The target was the N-terminal domain of the DNA replication/recombination mediator RecO from an uncultured bacterium; RecO proteins take part in recombinational DNA repair. The binder was a 63-residue minibinder.

Target sequence: MFSFNAIVLKKIQVKDSKNIISLFSKDYWKISVWMKESKNRSPVDIGNIYNFSSKHENWINSIDSYKSQIVIDSSSLWFKEINNILKICAYFEKVLPNWMLFESIFSDYSESIPYLQQMEYNDMIYHLFILRFTKKLWVAKMPSDYSCKNLKKLFSIIETYPMDTIIKIQWISLADFKEIETFNYETLYNYIH

Starting binder sequence: MKKVYRPIPENDESYFKGATLIEKYDFNDVYEAYDEDGRRIYAFKFDDDDGPYYQIYYIEEED

Structure prediction before any mutation:
């Protein structure tokens, strides 16, 4: 029996109680696996972190069991905030290269969950995470000289501190944050399209 | 009053019966629909190389 921690990125129902799930593993690369869900257990959900167990040490293709590690508490969220979490998982699926380890990005996501769960911080931590994520993957390019000076400053330091330090930055105004949102949208749009 | 999202374990396309598009995002669309009991559901539709996939929630309100 072989176990690992992973974020659930995507879930496709194939048959009654059978699913293909895409996983971003902390210690392995992205993998897609078969899993049968029992009505006697809570189903896996996108964005949560589980410890999965499989009989296959090489070429993991199916899951035998799982235990919750971090379950996102969405009880105070609206559908937009849920969508921000789902978008992170979709970006992990589309943007992360296969067969490579991204332990630091996994950790950045884990550190962001407490803020993603809160209405007042969800959108802020989402955009700070996206900026950091796209910079770490060299998807985002240096903001232009005509960009807001605080965006350029944030871009230069976004990888330097833990997520819970970055979210406490006080020199970012609401107007500055709108610039960050626009930059992130353009970065992802241009990369994916 | 707070809203509680309940994921649907079997994301079945029948939940899109009478669905209304309410939001468009970068990679996904969000639909509002109602089940046969009249409960409001939201369906997050994502495109993929293998076709669309969905994440579906009931929204329940708790006092």

The site combined a helical face (Phe79, Ile82, Asn83, Leu86, Lys87, Ala90, Tyr91, Lys94), a strand edge (Lys10 to Gln13), and loops around Asp45 and Trp78, with Tyr185 at one margin. It therefore offered greasy and aromatic surface ringed by lysines. In the starting model, the binder's Phe44 and Phe46 covered the middle of the helical face, Ile22 and Tyr42 met Phe79, and Asp48 paired with Lys10. Every structure and every verdict on binding given here was computed; none was measured at the bench. Each design was compared with the best so far, called the reference, which at first was the starting binder.

The first design altered the binder by Phe27Asp and Asn28Gln. Its predicted grip on the target was thereby loosened, and the reference stayed as it was. Phe27, in a loop, had packed against Tyr91, Lys94 and Ile192 of the target, while Asn28, at the start of a strand, had hydrogen-bonded to Asn83. The variant gave no reliable model of its interface, so its new contacts are unknown. Losing the aromatic ring may have cost greasy contact, but the two substitutions were not separated.

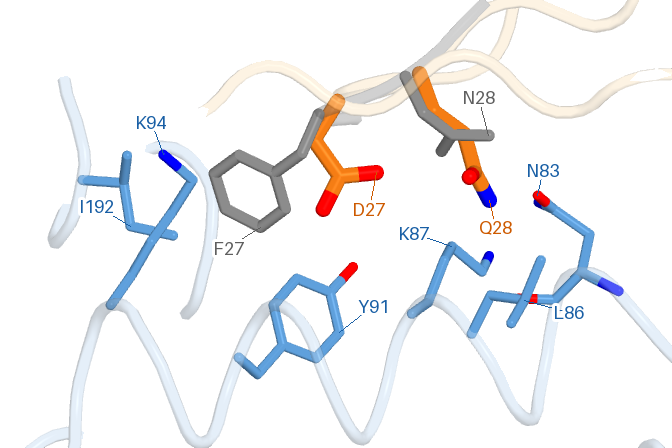
Phe27Asp and Asn28Gln laid onto the earlier pose, with the old side chains in gray, the new ones in orange and target residues, including Asn83, Tyr91 and Lys94, in blue. Dashes in these pictures mark polar contacts in a single prediction; some don't hold up in repeat predictions, and the text doesn't count them.

The next design carried Phe44Ser. Here the call was that predicted binding was down, and the reference was kept. Phe44, on a central strand, had rested on Ile82, Asn83 and Leu86 of the target. No dependable pose was obtained with serine. As this was the only change, the loss can be assigned to it; probably the small, polar side chain could not replace the phenylalanine's greasy surface.

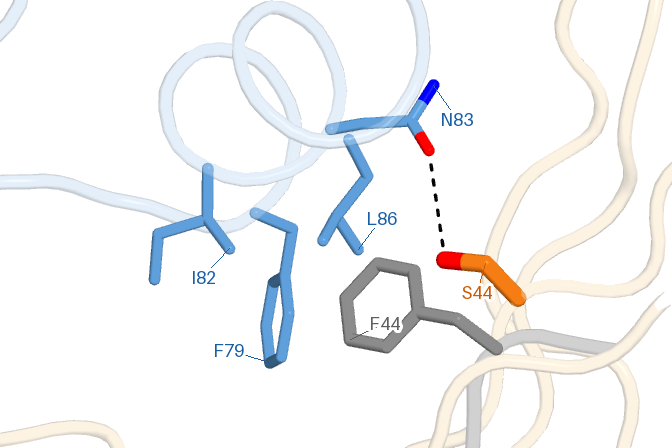
Phe44Ser, shown with target residues Phe79, Ile82, Asn83 and Leu86.

What was modeled next was Asp26Glu, and it appeared to enhance binding to the target, so this design became the reference. Asp26, in the loop beside Phe27, had hydrogen-bonded to Tyr91 and touched Tyr185. Glu26 kept the bond to Tyr91 but gave up the contact with Tyr185. Elsewhere, the binder's Asp50 formed a salt bridge with Lys10. The longer acid kept its charge, and the added salt bridge may account for part of the predicted gain.

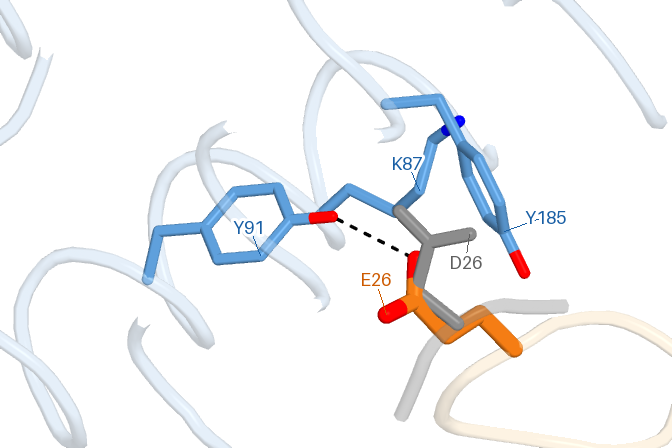
Asp26Glu, shown with target residues Lys87, Tyr91 and Tyr185.

The binder was then altered by Glu23Ile. Its predicted grip was loosened, and the Glu26 design remained the reference. Glu23, on a strand, had made only slight contact with Phe79, whereas Ile23 packed against both Phe79 and Lys80. Local contact thus grew while the prediction worsened. The salt bridge between Asp50 and Lys10 disappeared in this model, which may have outweighed the new greasy contact.

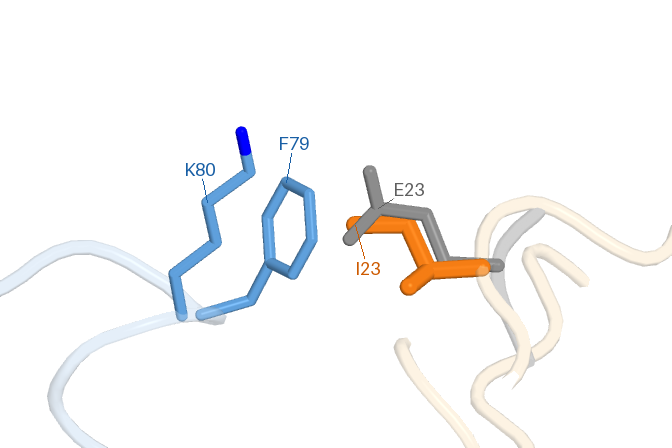
Glu23Ile, with the old binder laid onto the new pose, beside target residues Phe79 and Lys80.

Pro7His and Tyr53Glu came next, together. For this pair the call was that predicted binding was far down, and the reference did not change. Pro7 had made marginal contact with Gln13; Tyr53, on the last strand, had packed on Lys10, Ile12 and Ile46. The variant's interface could not be modeled with confidence. Glutamate lacks the tyrosine's aromatic surface, a likely handicap beside the two isoleucines, though the share of each substitution is unknown.

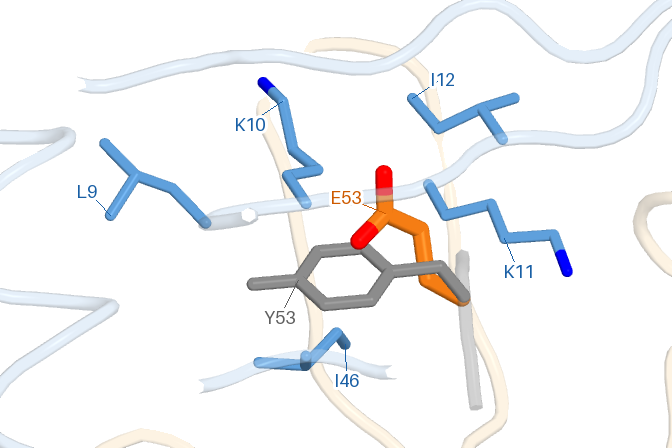
Tyr53Glu laid onto the earlier pose, with target residues including Lys10, Ile12 and Ile46.

What was modeled in the following design was Ile22Tyr, and it appeared to impair binding severely; the reference was retained. Ile22 had packed on Phe79, and Tyr22 still did. However, the binder's Tyr25 and Val30 both lost their contacts with Phe79, and Asp48 came near Glu93, a like charge. The bulkier side chain may have displaced its neighbors.

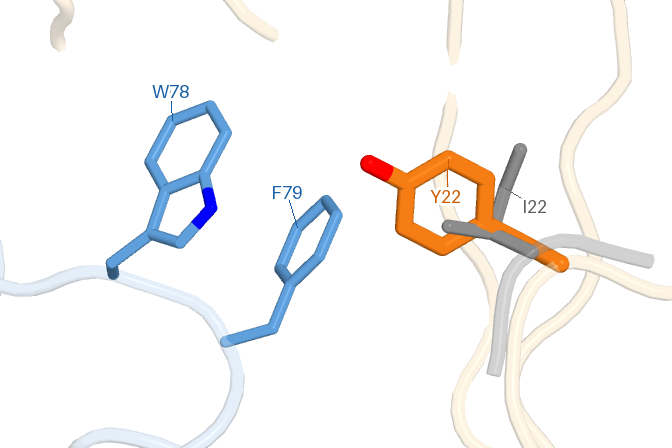
Ile22Tyr, shown with target residues Trp78 and Phe79.

A further design altered the binder by Ile8Leu and Glu26Leu. Its grip was predicted to be loosened, so the reference stood. Residue 8 had little contact before the change and no stable contact after it. Glu26 had hydrogen-bonded to Tyr91; Leu26 instead packed on Tyr185, Leu188 and Tyr189. Leucine cannot make that side-chain hydrogen bond, which may explain some of the loss despite the wider greasy contact.

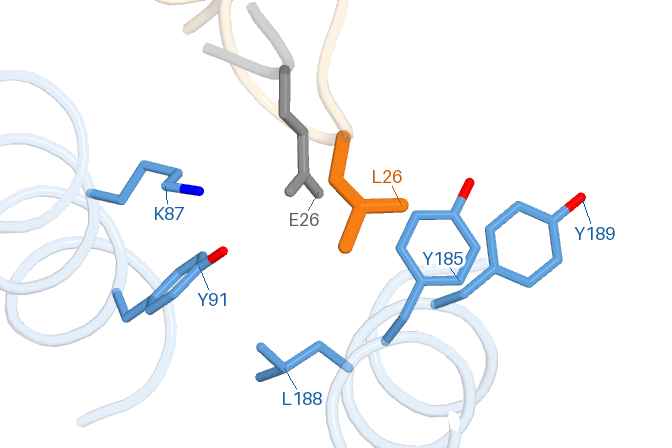
Glu26Leu, shown with target residues Lys87, Tyr91, Tyr185, Leu188 and Tyr189.

Ile22Pro, Glu26Gln and Phe27Glu were then combined. The call for the trio was that predicted binding was far down, and the reference was kept. Ile22 had packed on Phe79, Glu26 had hydrogen-bonded to Tyr91, and Phe27 had covered Ala90, Tyr91 and Lys94. No trustworthy interface emerged. Proline is poorly suited to the interior of a strand, so Ile22Pro may have disturbed the fold, but the combination cannot show which change mattered most.

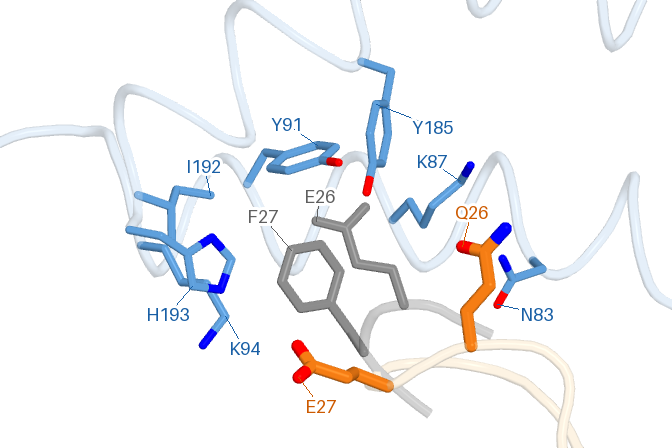
Glu26Gln and Phe27Glu laid onto the earlier pose, with target residues including Tyr91, Lys94 and Tyr185.

What was modeled next was Tyr5Phe, Pro9Asp and Phe27Asp, and together they appeared to enhance binding; this design became the new reference. The pose shifted. Tyr5 had touched Lys11, Pro43 and Asp45, whereas Phe5 packed on Ser74, Trp78, Phe79 and Ile82, with its backbone hydrogen-bonded to Ser74. Asp9 replaced a marginal proline contact with a salt bridge to Lys11, although Glu37 lay close by. Asp27 hydrogen-bonded to Tyr91, while Glu26 moved from that bond to packing on Tyr185. The greasier side chain at position 5 and the new charge pairing plausibly helped, but no single substitution can be credited.

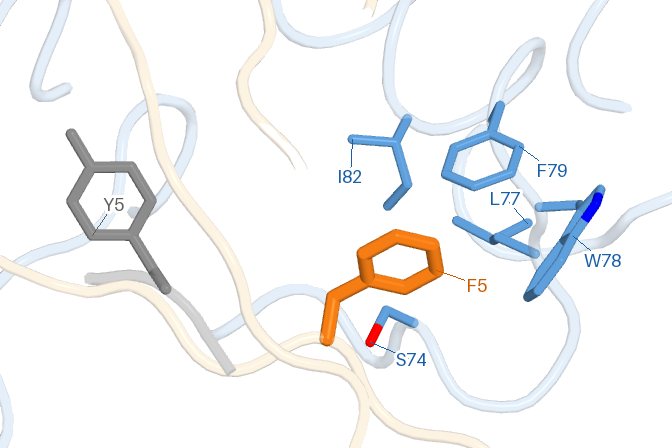
Tyr5Phe, with the old binder laid onto the new pose, beside target residues Ser74, Leu77, Trp78, Phe79 and Ile82.

The binder was next altered by Glu26Ile and Tyr42Val. Its predicted grip was greatly loosened, and the reference stayed in place. Glu26 had packed on Tyr185 and Tyr42 on Phe79; neither replacement could be placed reliably. Valine has no aromatic ring to set against Phe79, a possible cause, but the effects of the two changes remain entangled.

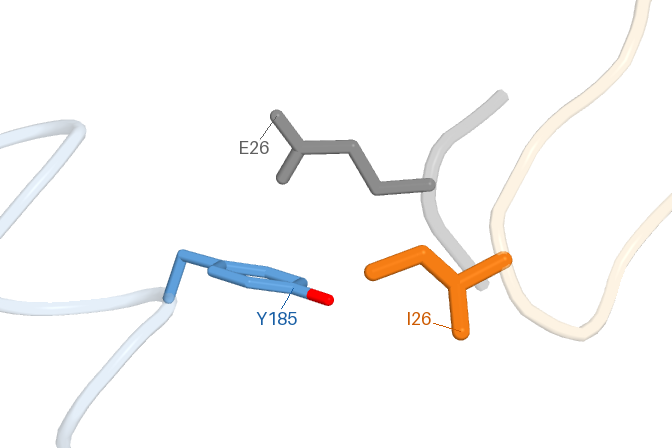
Glu26Ile laid onto the earlier pose, beside target residue Tyr185.

Another design joined Phe5Tyr, Glu26Leu and Asn28Lys. The call was that predicted binding was far down, and the reference was unchanged. Phe5 had packed on Trp78, Phe79 and Ile82, Glu26 on Tyr185, and Asn28 had hydrogen-bonded to Asn83. The variant gave no firm interface. Lys28 would add positive charge to a lysine-rich neighborhood, which may have hurt, though the other two changes could have contributed.

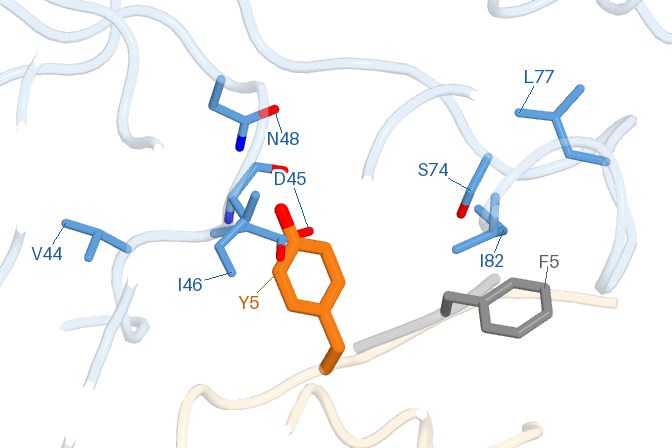
Phe5Tyr laid onto the earlier pose, with target residues including Asp45, Ser74 and Ile82.

What was modeled after this was Tyr25Lys with Asp47Glu, and the pair appeared to enhance binding, giving a new reference. Tyr25 had packed on Lys80 and Asn83 and hydrogen-bonded to the backbone of Lys80; Lys25 kept none of this and sat near the like charge of Lys87. Glu47 preserved the backbone hydrogen bond to Lys94. Elsewhere, Asp9 gained a backbone hydrogen bond to Gln13, and Asn11 bonded to the backbone of Lys11. The contacts at the two altered positions do not explain the improvement.

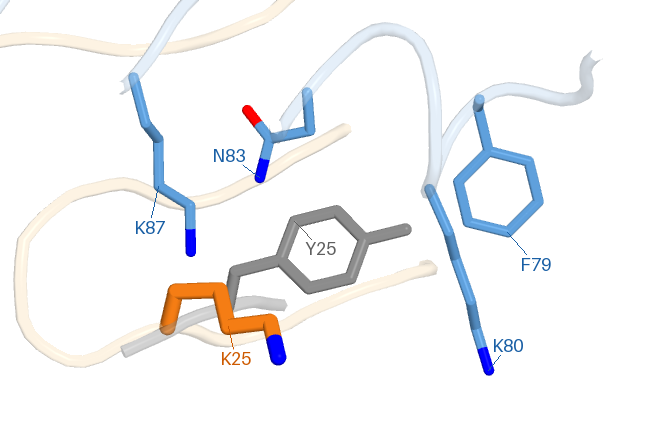
Tyr25Lys, shown with target residues Phe79, Lys80, Asn83 and Lys87.

The binder was then altered by Glu23Thr, Asp48Tyr and Gln55Asn. Its predicted grip was greatly loosened, and the reference was retained. Glu23 had formed a salt bridge with Lys80, Asp48 another with Lys10, and Gln55 had hydrogen-bonded to the backbone of Lys11 while packing on Ile46. No clear pose replaced them. Two acids facing lysines were removed at once, a probable cost, but the individual effects were not resolved.

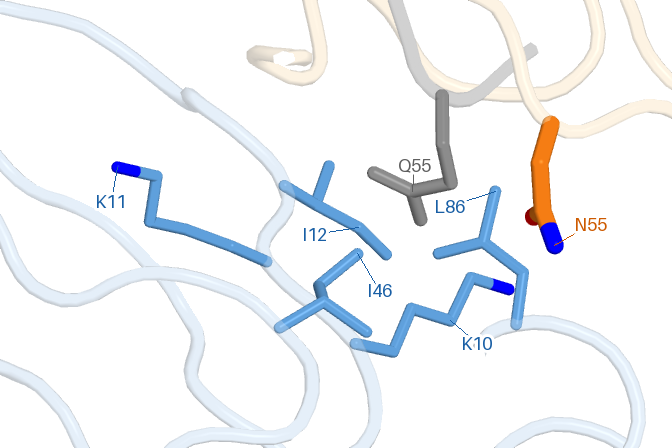
Gln55Asn, shown with target residues Lys10, Lys11, Ile12, Ile46 and Leu86.

Lys2Phe and Asp48Asn followed as a pair. The call was that predicted binding was far down, and the reference held. Lys2 had packed on Ser75, and Asp48 had paired with Lys10. The variant's contacts could not be modeled reliably. Asparagine is uncharged and cannot sustain a salt bridge, which may be part of the reason; the contribution of Lys2Phe is unknown.

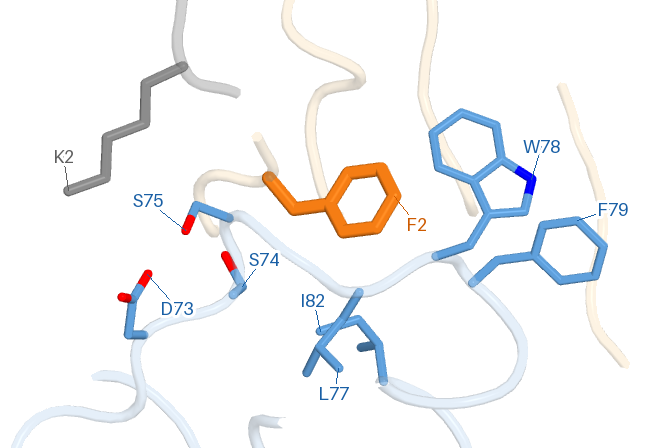
Lys2Phe laid onto the earlier pose, with target residues including Ser75, Trp78 and Phe79.

What was modeled in the next design was Glu10Lys with Phe46Leu, and it appeared to impair binding severely, leaving the reference as it was. Residue 10 grazed Gln13 before and after. Phe46 had packed on Leu86, Lys87 and Ala90, but Leu46 held no stable contact. Hydrogen bonds from Asp9 and Asn11 to Gln13 also vanished. Leucine's smaller, non-aromatic side chain may have left the helical face poorly covered, though Glu10Lys cannot be excluded as a cause.

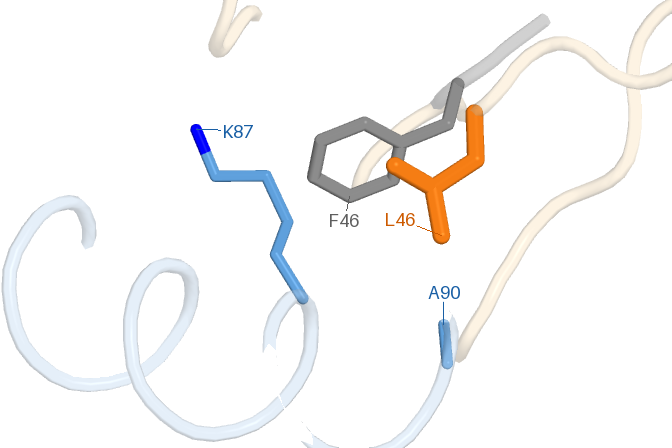
Phe46Leu, with the old binder laid onto the new pose, beside target residues Lys87 and Ala90.

One more design altered the binder by Phe5His, Glu26Leu and Phe46Met. Its predicted grip was greatly loosened, and the reference remained. Phe5 had packed on Trp78 and Ile82, Glu26 on Tyr185, and Phe46 on Leu86, Lys87 and Ala90. None of the replacements had a dependable pose. Histidine is more polar than phenylalanine and may suit the greasy patch less well, but the three effects cannot be divided.

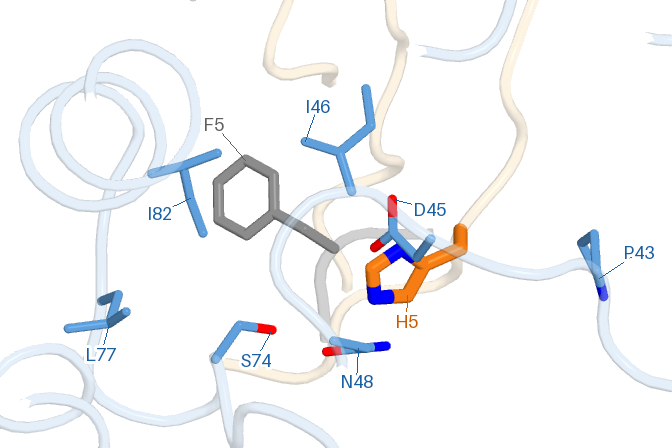
Phe5His laid onto the earlier pose, with target residues including Asp45, Ser74 and Ile82.

That was the last design, and the overall best was the one carrying Tyr25Lys and Asp47Glu on top of Asp26Glu, Tyr5Phe, Pro9Asp and Phe27Asp. It was predicted to bind far better than the starting binder.

Final binder sequence: MKKVFRPIDENDESYFKGATLIEKKEDNDVYEAYDEDGRRIYAFKFEDDDGPYYQIYYIEEED

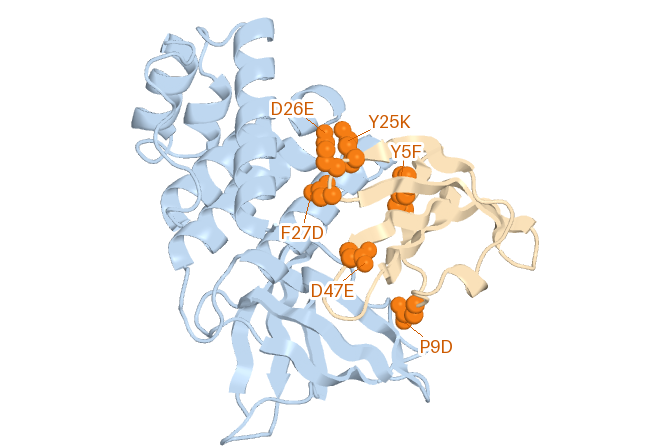
The whole final complex, with the target in pale blue, the binder in pale orange and the side chains that differ from the start as orange spheres.

Taken together, the predictions favored a binder with a greasy center and acids at its rim. Phe44 had the clearest support, since serine alone weakened predicted binding; Phe46 probably mattered too, although both of its replacements came with other changes. Isoleucine suited position 22, where tyrosine alone was strongly disfavored. Phenylalanine at position 5 is a reasonable choice beside Trp78 and Ile82, but it was never tested by itself.

Around this center, the lysines favored acidic partners: Asp9 for Lys11, Glu23 for Lys80 and Asp48 for Lys10. Only position 23 was tested alone, where isoleucine did worse. Glutamate at 26 beat aspartate in a direct comparison, and designs replacing it with leucine, isoleucine or glutamine all fared worse, always alongside other changes. Position 27 depended on context: aspartate appeared in both a weaker and a stronger design. Asn28, Tyr42, Tyr53 and Gln55 are best kept provisionally, since they were changed only in combinations that lost. Lys25 belonged to an improved pair, but its nearness to Lys87 gives no reason to add positive charge elsewhere. The changes to avoid are small or polar side chains at the greasy center, bulk at position 22, and the loss of acids that face lysines.